# Fitting a nanobody to a sensory histidine kinase

The surface this nanobody covers is a patchwork of short helices, loops and strands on a sensory transduction histidine kinase from Rhodospirillales, or possibly one domain of it. One stretch runs from the target's Leu33 through Gly34 and Tyr35 to the acidic Glu38 and Glu39. A second carries Lys43, the helical Phe46, Glu47 and Ile48, and the loop residues Ala49 and Pro50. A third follows a strand through Lys78 and Tyr79 into a turn at Gly80 and Asp81.

The target sequence: MVAALMDVIPHPIFFKGRDGRYLGCNSHFCQMLGYGYEEVVGKTVFEIAPSNLAQVYHEADLKLMEAGGTQCYASSVKYGDGLTRRGVFFKSVFHDKDGAPAGLVGMFYPMEFMLHVIDM

The starting nanobody: QVQLVESGGGLVQAEGSLRLSCLVSGDISNVDSIGWYRQAPGKQREFVARITYRDTPIYADSVRGRFTISKDNSKKTLYLQMGSLQPEDTAVYYCRLRSDGNYWGQGTQVTVSS

This is the structural model for those sequences.
């Protein structure tokens, strides 16, 4: 149900637990990376992304979880076709029912799409 | 430029074993992972196993405990040791290299008879 609802949003969406392991993602995220859902859930960025990008994501996630709230930064993702593309990560901490930080939810917004939407 | 050649497929009885090989040749840089996928007739290609650049093996749940992925960097060869084979494992098995591109081999047929 949740994954299907996230697919209505036409952008890659993911969420991770406190341990940095993916708890889930939408189909757009899987298509971007060229991995199936089973290949993503339970993994860390170091098991999915190139080492240099994985380190960037890991450090950004640590800062977000420590600070709380939201995070927005430009970065890159290596797509399943082998090409690296720039875009913006939007990430937010989410909390459990007791109000404790439980992980983060994120979206990647490709720069190419931003250029087409914003300009001529 | 990059070529992947699978071998070692064939006909095997249920509960049997088979070892697949994938020879990698060509100009390769920035390897993310190398692994195995399979496709049975009329079904979508599905993940079997891969090795990341950190040498971490990752398996699909359906093969965990029965299959072992390994590689020999000196021979530029990826292996899949398949044990406890069942008819449901019948498929064409493809080698996949993720690097500065996304490369697939031609596949090798594995047929498991009951």
């Amino acid at each position: 149900m949740v994954a299907a609802l996230m697919d209505v949003i036409p952008h890659p969406i993911f969420f991770k637990g406190r341990d940095g392991r993916y708890l889930g993602c939408n189909s757009h995220f899987c298509q971007m990376l060229g991995y199936g859902y089973e290949e993503v859930v339970g993994k860390t960025v170091f098991e999915i992304a190139p080492s240099n990008l994985a380190q960037v994501y890991h450090e950004a996630d640590l800062k977000l979880m420590e600070a709380g709230g939201t995070q927005c930064y430009a970065s890159s993702v290596k797509y399943g076709d082998g090409l690296t593309r720039r875009g913006v990560f939007f990430k937010s901490v989410f909390h459990d029912k007791d109000g404790a930080p439980a992980g983060l939810v994120g979206m990647f917004y490709p720069m190419e799409f931003m250029l087409h939407v914003i300009d001529m | 430029q990059v070529q992947l050649v699978e071998s070692g497929g064939g006909l095997v009885q249920a509960e049997g074993s088979l070892r697949l090989s994938c020879l990698v040749s060509g100009d390769i840089s920035n390897v993310d992972s190398i692994g195995w996928y399979r496709q049975a007739p009329g079904k979508q290609r599905e993940f079997v196993a891969r090795i990341t650049y950190r040498d971490t093996p990752i398996y699909a749940d359906s093969v965990r405990g029965r299959f072992t992925i390994s590689k020999d960097n000196s021979k530029k060869t990826l292996y899949l040791q398949m044990g406890s084979l069942q008819p449901e494992d019948t498929a064409v098995y493809y080698c996949r290299l993720r690097s500065d591109g996304n490369y697939w081999g031609q596949g090798t047929q594995v047929t498991v008879s009951s």

Residues are numbered sequentially along each chain, without an antibody numbering scheme. Every structure here is computed, and every change in binding is a prediction rather than a measurement.

At the start, the binder's framework and CDR2 surround the target's Glu39, CDR2 also lies along the Phe46 stretch, and CDR3 spans from Leu33 to Asp81. Each mutant is made from the best design so far, the incumbent, and compared with it.

## Arg98 to Leu

Replacing the binder's Arg98, in CDR3, with leucine is expected to hurt. The arginine hydrogen bonds to the backbone of the target's Leu33 and Gly34 and rests against Tyr35. A leucine side chain cannot make those bonds, which may matter in this design, though the mutant's placement is too uncertain to read.

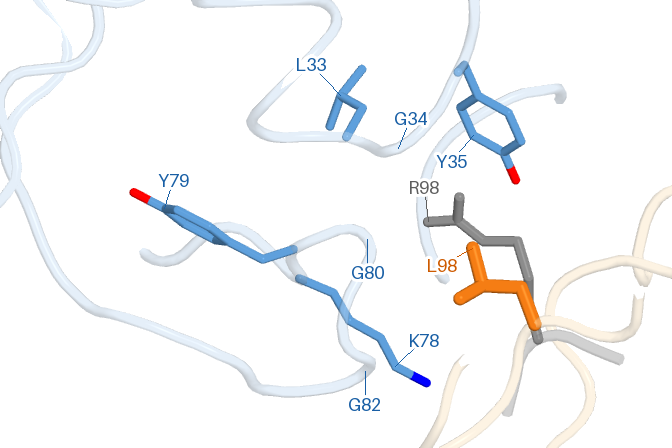
Arg98 to Leu near the target's Leu33, Gly34, Tyr35 and Gly80, with the old side chain gray, the new one orange and target residues blue. Dashes in these pictures mark polar contacts in a single prediction; the text follows the consensus of the predictions, so the two can differ.

## Asp100 to Pro

With proline in place of the binder's Asp100, predicted affinity falls sharply. This CDR3 aspartate only grazes the target's Lys78 and Gly82, so lost contacts explain little. The mutant cannot be placed reliably, perhaps because proline's ring forces the loop into an unsuitable shape.

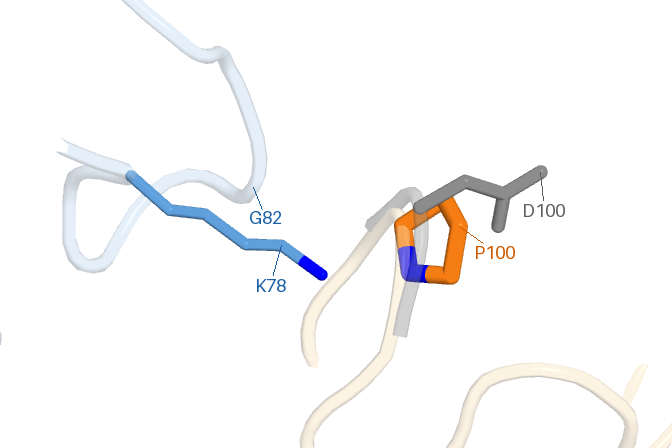
Asp100 to Pro beside the target's Lys78 and Gly82.

## Thr52 to Pro

Changing the binder's Thr52 to proline is expected to hurt. Threonine sits in CDR2 against the target's Glu47, and the mutant has no dependable bound arrangement. Proline removes both a hydroxyl and a backbone NH, either of which could help organize this loop.

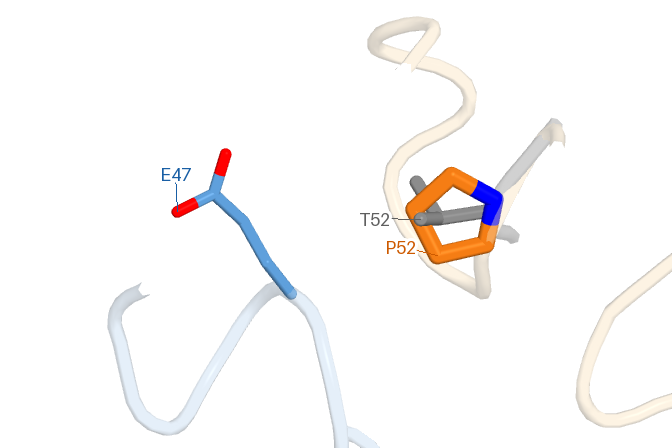
Thr52 to Pro next to the target's Glu47.

## Ser33 to Pro

Predicted affinity rises when the binder's Ser33, in CDR1, becomes proline. Both residues merely brush the target's Tyr35, and the changes appear elsewhere. The binder's Tyr53 now lies against Ile48 and Ala49, and its Arg98 reaches Gly80. In exchange, the binder's Arg50 and Tyr53 give up hydrogen bonds to the backbone of Glu47 and Ser51, and its Asp32 no longer presses against Lys78.

A stiffer CDR1 may be seating the neighboring loops differently. The Pro33 mutant becomes the incumbent.

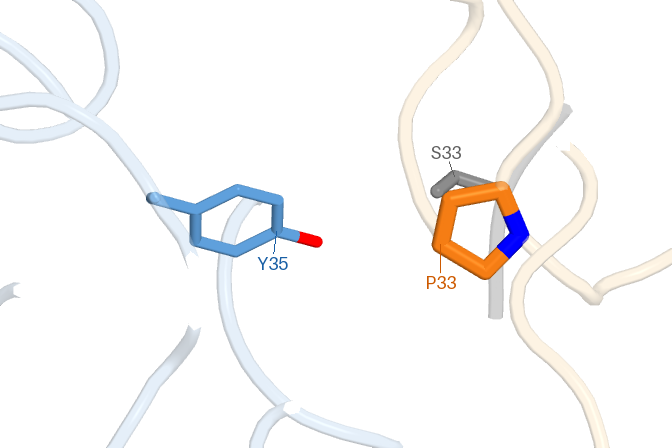
Ser33 to Pro alongside the target's Tyr35.

## Tyr53 to Trp

Tryptophan in place of the binder's Tyr53 is expected to hurt badly. This CDR2 tyrosine lies across the target's Ile48, Ala49 and Pro50, a natural resting place for a flat ring. The larger indole may be hard to accommodate, but the mutant gives no trustworthy complex in which to check.

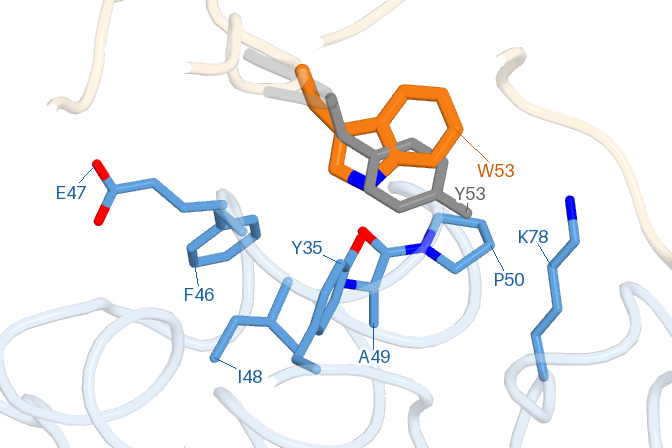
Tyr53 to Trp, overlaid on the incumbent's pose, with the target's Phe46 through Pro50 and Lys78.

## Arg54 to Ser

Swapping the binder's Arg54 for serine is expected to help. In CDR2, the arginine leans on the target's Phe46 and Glu47, which serine only skims. Over in CDR3, Arg98 gains a hydrogen bond to the target's Tyr35, and Asn102 gains one to the backbone of Gly80.

Although it lies beside a glutamate, the arginine forms no salt bridge, so it may cost more to desolvate and hold still than it repays. Ser54 joins Pro33 in the incumbent.

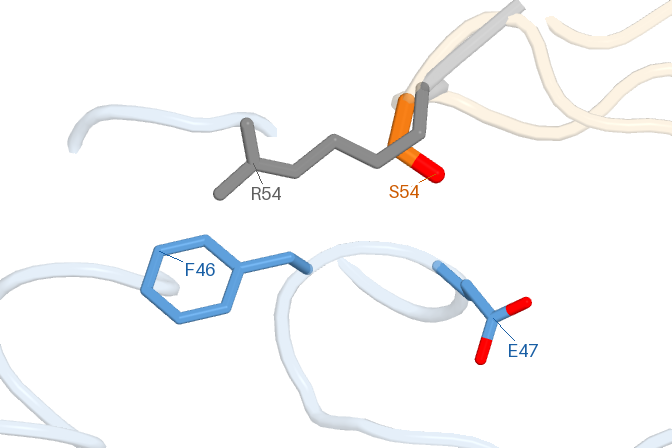
Arg54 to Ser by the target's Phe46 and Glu47.

## Ser54 to Gly

Predicted affinity falls steeply when the binder's Ser54 becomes glycine. Serine's light touch on the target's Phe46 and Glu47 gives way to no consistent contact. The binder's Thr52 and Ile58 make new contacts with Glu47, so the interface alone hardly explains the drop. Glycine may leave CDR2 too flexible.

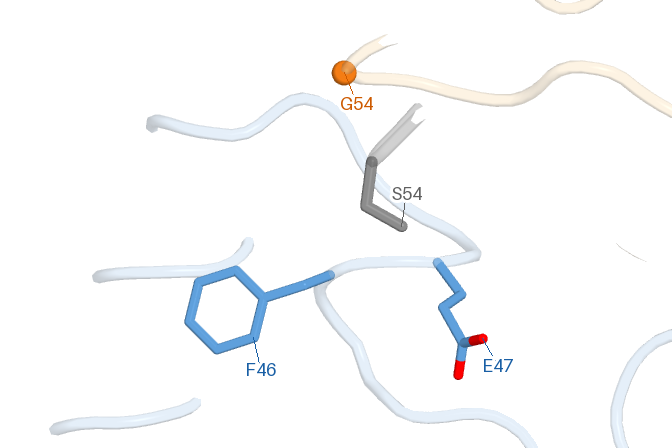
Ser54 to Gly, shown with the target's Phe46 and Glu47.

## Tyr53 to Arg

An arginine at the binder's position 53 is expected to hurt a great deal. Tyrosine's fit against the target's Ile48, Ala49 and Pro50 is replaced by an uncertain docking. A flexible, positive side chain is plausibly a poor match for this largely nonpolar patch, especially with the target's Lys78 nearby.

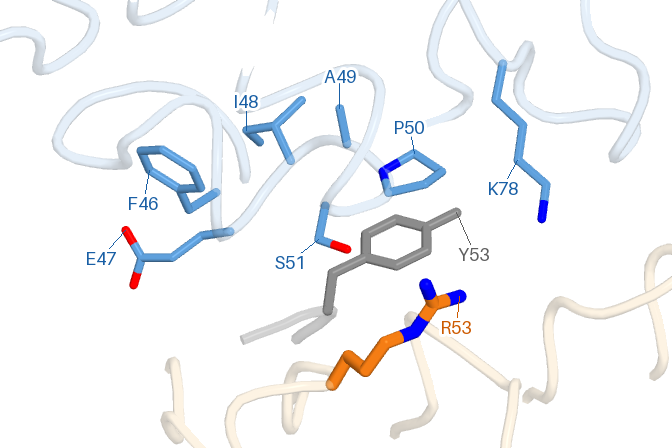
Tyr53 to Arg, laid onto the incumbent's pose, among the target's Phe46 through Ser51 and Lys78.

## Tyr53 to Trp, with Ser54 in place

Mutating the binder's Tyr53 to tryptophan in the Ser54 design makes predicted affinity fall. This time the complex is readable. Tryptophan keeps tyrosine's contacts with the target's Ile48, Ala49 and Pro50, adds a hydrogen bond to the Ile48 backbone and reaches Lys78. These contacts do not account for the loss, a reminder that touching more of the target need not mean fitting it better.

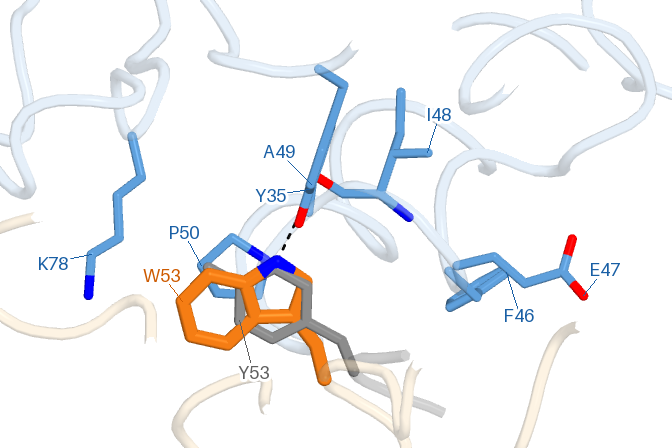
Tyr53 to Trp with the target's Tyr35, Phe46 through Pro50, and Lys78.

## Ser99 to Tyr

The change from Ser99 to tyrosine in the binder's CDR3 is expected to hurt. Serine's backbone hydrogen bonds to the target's Lys78, whereas tyrosine finds no lasting contact. The binder's Asn102 also loses its bond to Gly80. Since the lost Lys78 bond comes from the main chain, the bulkier side chain probably acts by displacing the loop.

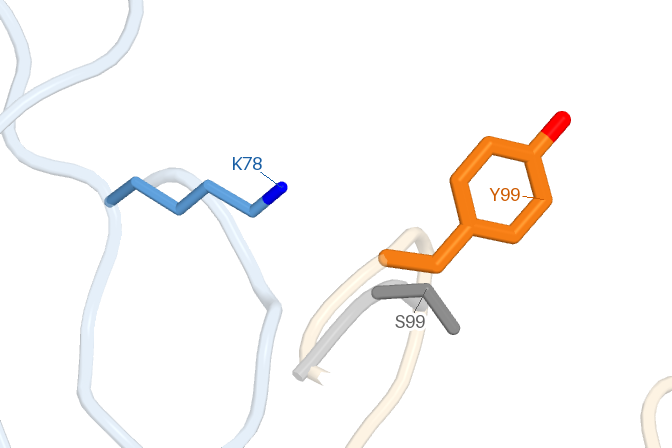
Ser99 to Tyr near the target's Lys78.

## Tyr53 to Gly

Cutting the binder's Tyr53 back to glycine brings a large fall in predicted affinity. No side chain remains to cover the target's Ile48, Ala49 and Pro50, and the model cannot settle on a placement. The ring looks like an anchor, though added loop flexibility could also contribute.

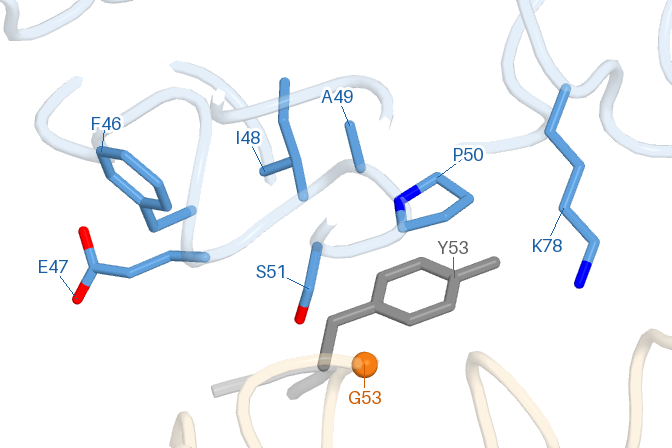
Tyr53 to Gly facing the target's Phe46 through Ser51 and Lys78.

## Tyr53 to Leu

Leucine at the binder's position 53 is expected to hurt severely. It could in principle offer the target's Ile48, Ala49 and Pro50 a nonpolar partner, as tyrosine does, yet the binder's position becomes unclear. Hydrophobicity alone seems insufficient without tyrosine's flat face, reach and hydroxyl.

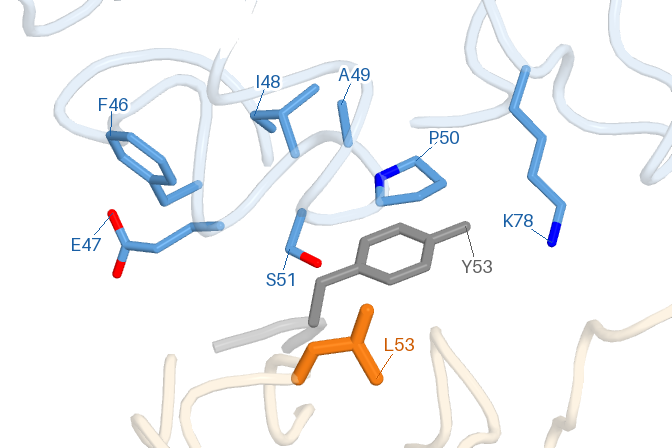
Tyr53 to Leu, superimposed on the incumbent's pose, with the target's Phe46 through Ser51 and Lys78.

## Ser99 to Leu

Predicted affinity falls with leucine in place of the binder's Ser99. The backbone hydrogen bond to the target's Lys78 disappears, leaving only glancing contact with Lys78 and Gly82. Tyrosine breaks the same bond, which suggests that a small residue helps this part of CDR3 approach the target's strand.

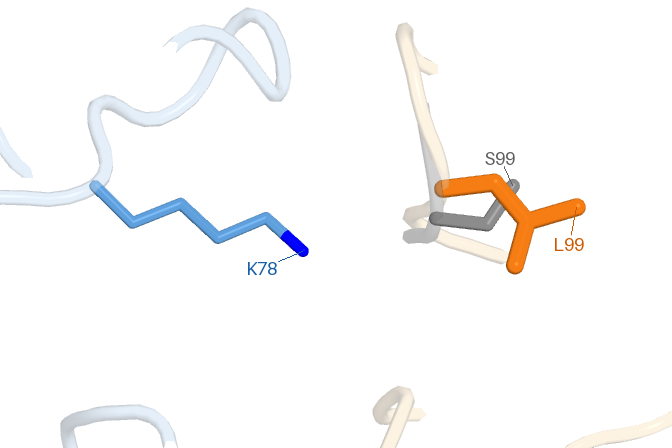
Ser99 to Leu beside the target's Lys78.

## Thr52 to Val

Turning the binder's Thr52 into valine is expected to hurt heavily. Threonine rests against the target's Glu47, while the valine mutant has no reliable placement. The side chains are nearly the same shape, with a methyl replacing a hydroxyl, so that hydroxyl probably matters, either beside the glutamate or within CDR2.

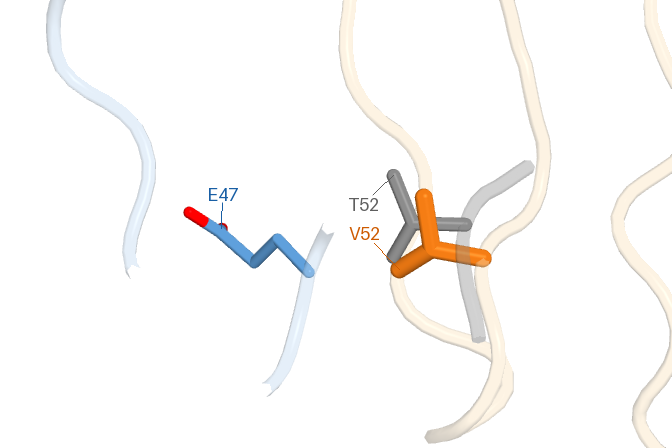
Thr52 to Val near the target's Glu47.

## Arg98 to Gly

When the binder's Arg98 becomes glycine, predicted affinity falls a long way. In the incumbent, arginine hydrogen bonds to the target's Tyr35 and Leu33 backbone, and lies against Tyr35 and Gly80. Glycine leaves the docking unresolved, plausibly because it both empties that space and loosens CDR3.

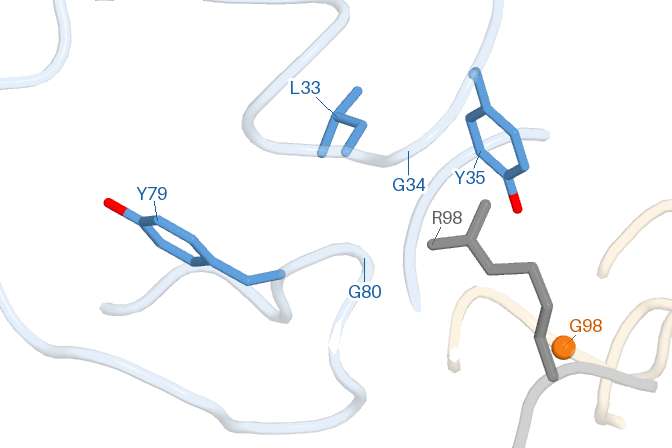
Arg98 to Gly among the target's Leu33, Gly34, Tyr35, Tyr79 and Gly80.

## Thr52 to Asn

Asparagine in place of the binder's Thr52 is expected to hurt considerably. It keeps the contact with the target's Glu47 and adds a hydrogen bond to that residue's backbone, while the binder's Asn102 loses its bond to Gly80. That trade hardly explains so large a drop. Taken with proline and valine, it suggests the position needs threonine's branched shape and hydroxyl together.

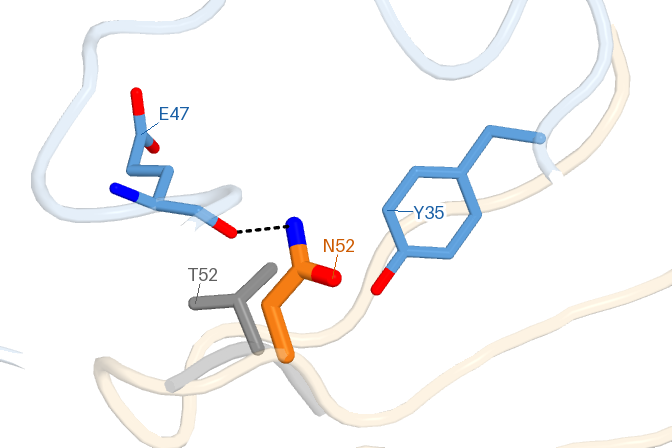
Thr52 to Asn with the target's Tyr35 and Glu47.

## Tyr53 to Phe

Predicted affinity falls sharply on changing the binder's Tyr53 to phenylalanine. The ring still covers the target's Ile48, Ala49 and Pro50, but the binder's Ser99 loses its backbone bond to Lys78. Only a hydroxyl has been removed, so it may help organize the region around Lys78, even though it shows no direct bond to the target in the incumbent.

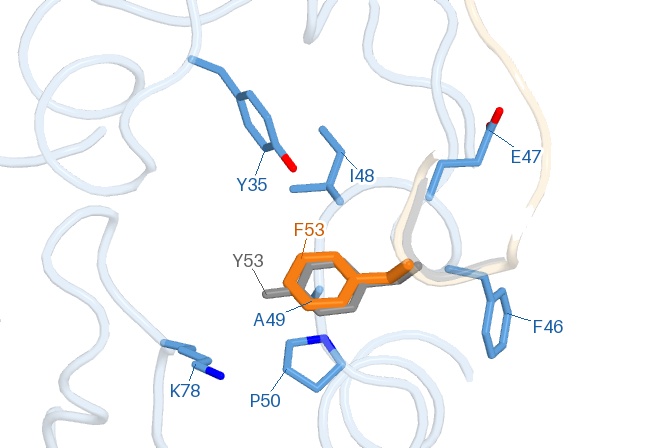
Tyr53 to Phe, drawn with the target's Tyr35, Phe46 through Pro50, and Lys78.

## Ser54 to Leu

Replacing the binder's Ser54 with leucine leaves predicted affinity about level. Leucine sits more fully against the target's Phe46 and Glu47. The binder's Arg98 gains a hydrogen bond to the Tyr79 backbone, while its Asn102 loses the one to Gly80. Evidently the position has room for a larger neutral side chain, so serine's advantage over arginine is unlikely to be smallness alone. The incumbent keeps Ser54.

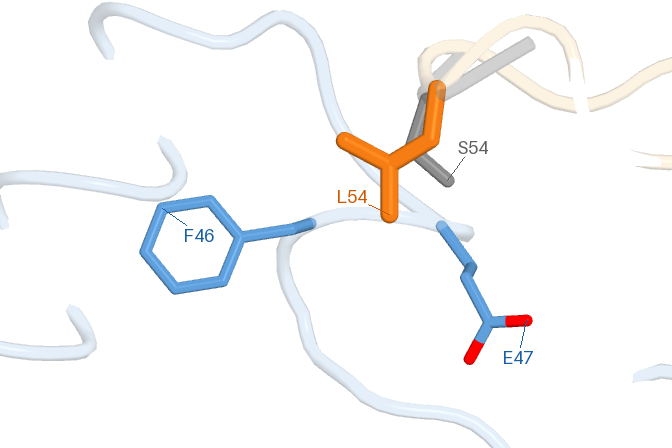
Ser54 to Leu next to the target's Phe46 and Glu47.

## Arg98 to Leu, with Pro33 and Ser54 in place

In this background, changing the binder's Arg98 to leucine is expected to help greatly. Arginine's contacts with the target's Leu33 and Tyr35 go. Leucine stays against Gly80, and its backbone hydrogen bonds to Lys78. The binder's Tyr53 also gains a hydrogen bond to Lys78, and its Asn102 trades the Gly80 bond for contact with Asp81.

The interface appears to close around Lys78, perhaps more easily without another positive side chain nearby. The same mutation lowers predicted affinity in the starting design, so its benefit depends on Pro33, Ser54 or both. This mutant becomes the incumbent.

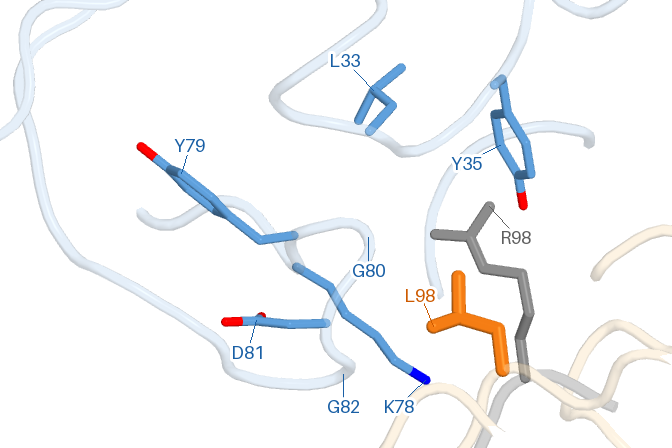
Arg98 to Leu with the target's Leu33, Tyr35 and Lys78 through Gly82.

## The resulting design

The best design overall carries Ser33 to Pro, Arg54 to Ser and Arg98 to Leu. Its predicted affinity is far above that of the starting nanobody, and its interface is modelled with confidence.

Its sequence: QVQLVESGGGLVQAEGSLRLSCLVSGDISNVDPIGWYRQAPGKQREFVARITYSDTPIYADSVRGRFTISKDNSKKTLYLQMGSLQPEDTAVYYCRLLSDGNYWGQGTQVTVSS

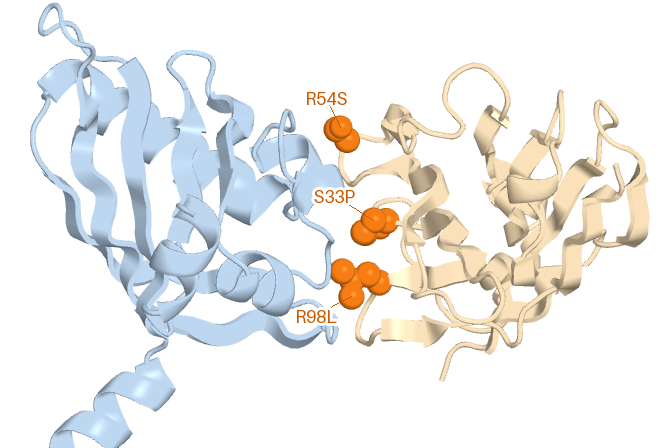
The whole final complex, with the target pale blue, the binder pale orange and side chains that differ from the start as orange spheres.

## What this target wants

The predictions favor a binder that gathers around the target's Lys78, with a salt bridge from Asp32 and hydrogen bonds from Tyr53 and the backbone of Leu98 and Ser99. Binder position 53 wants tyrosine specifically, its ring spread over the target's Glu47 through Pro50. Position 52 favors threonine against Glu47, and position 99 a small residue such as serine.

At the binder's position 54, neutral serine or leucine suits the edge by the target's Phe46, where Ser54 makes a backbone-to-backbone hydrogen bond in the final model. Proline is favored at 33, and leucine at 98 once Pro33 and Ser54 are present.

The binder's Tyr37, Phe47 and Arg50 hold the target's Glu39, with Arg50 supplying a salt bridge. Its Ile58 meets Lys43, Arg96 bonds to the Gly34 backbone, and Asn102 meets Asp81. None of these is mutated, so their importance is inferred from the structure alone.

The predictions argue against glycine at binder positions 53, 54 and 98, proline at 52 and 100, bulk at 99, and even close chemical relatives of Thr52 and Tyr53.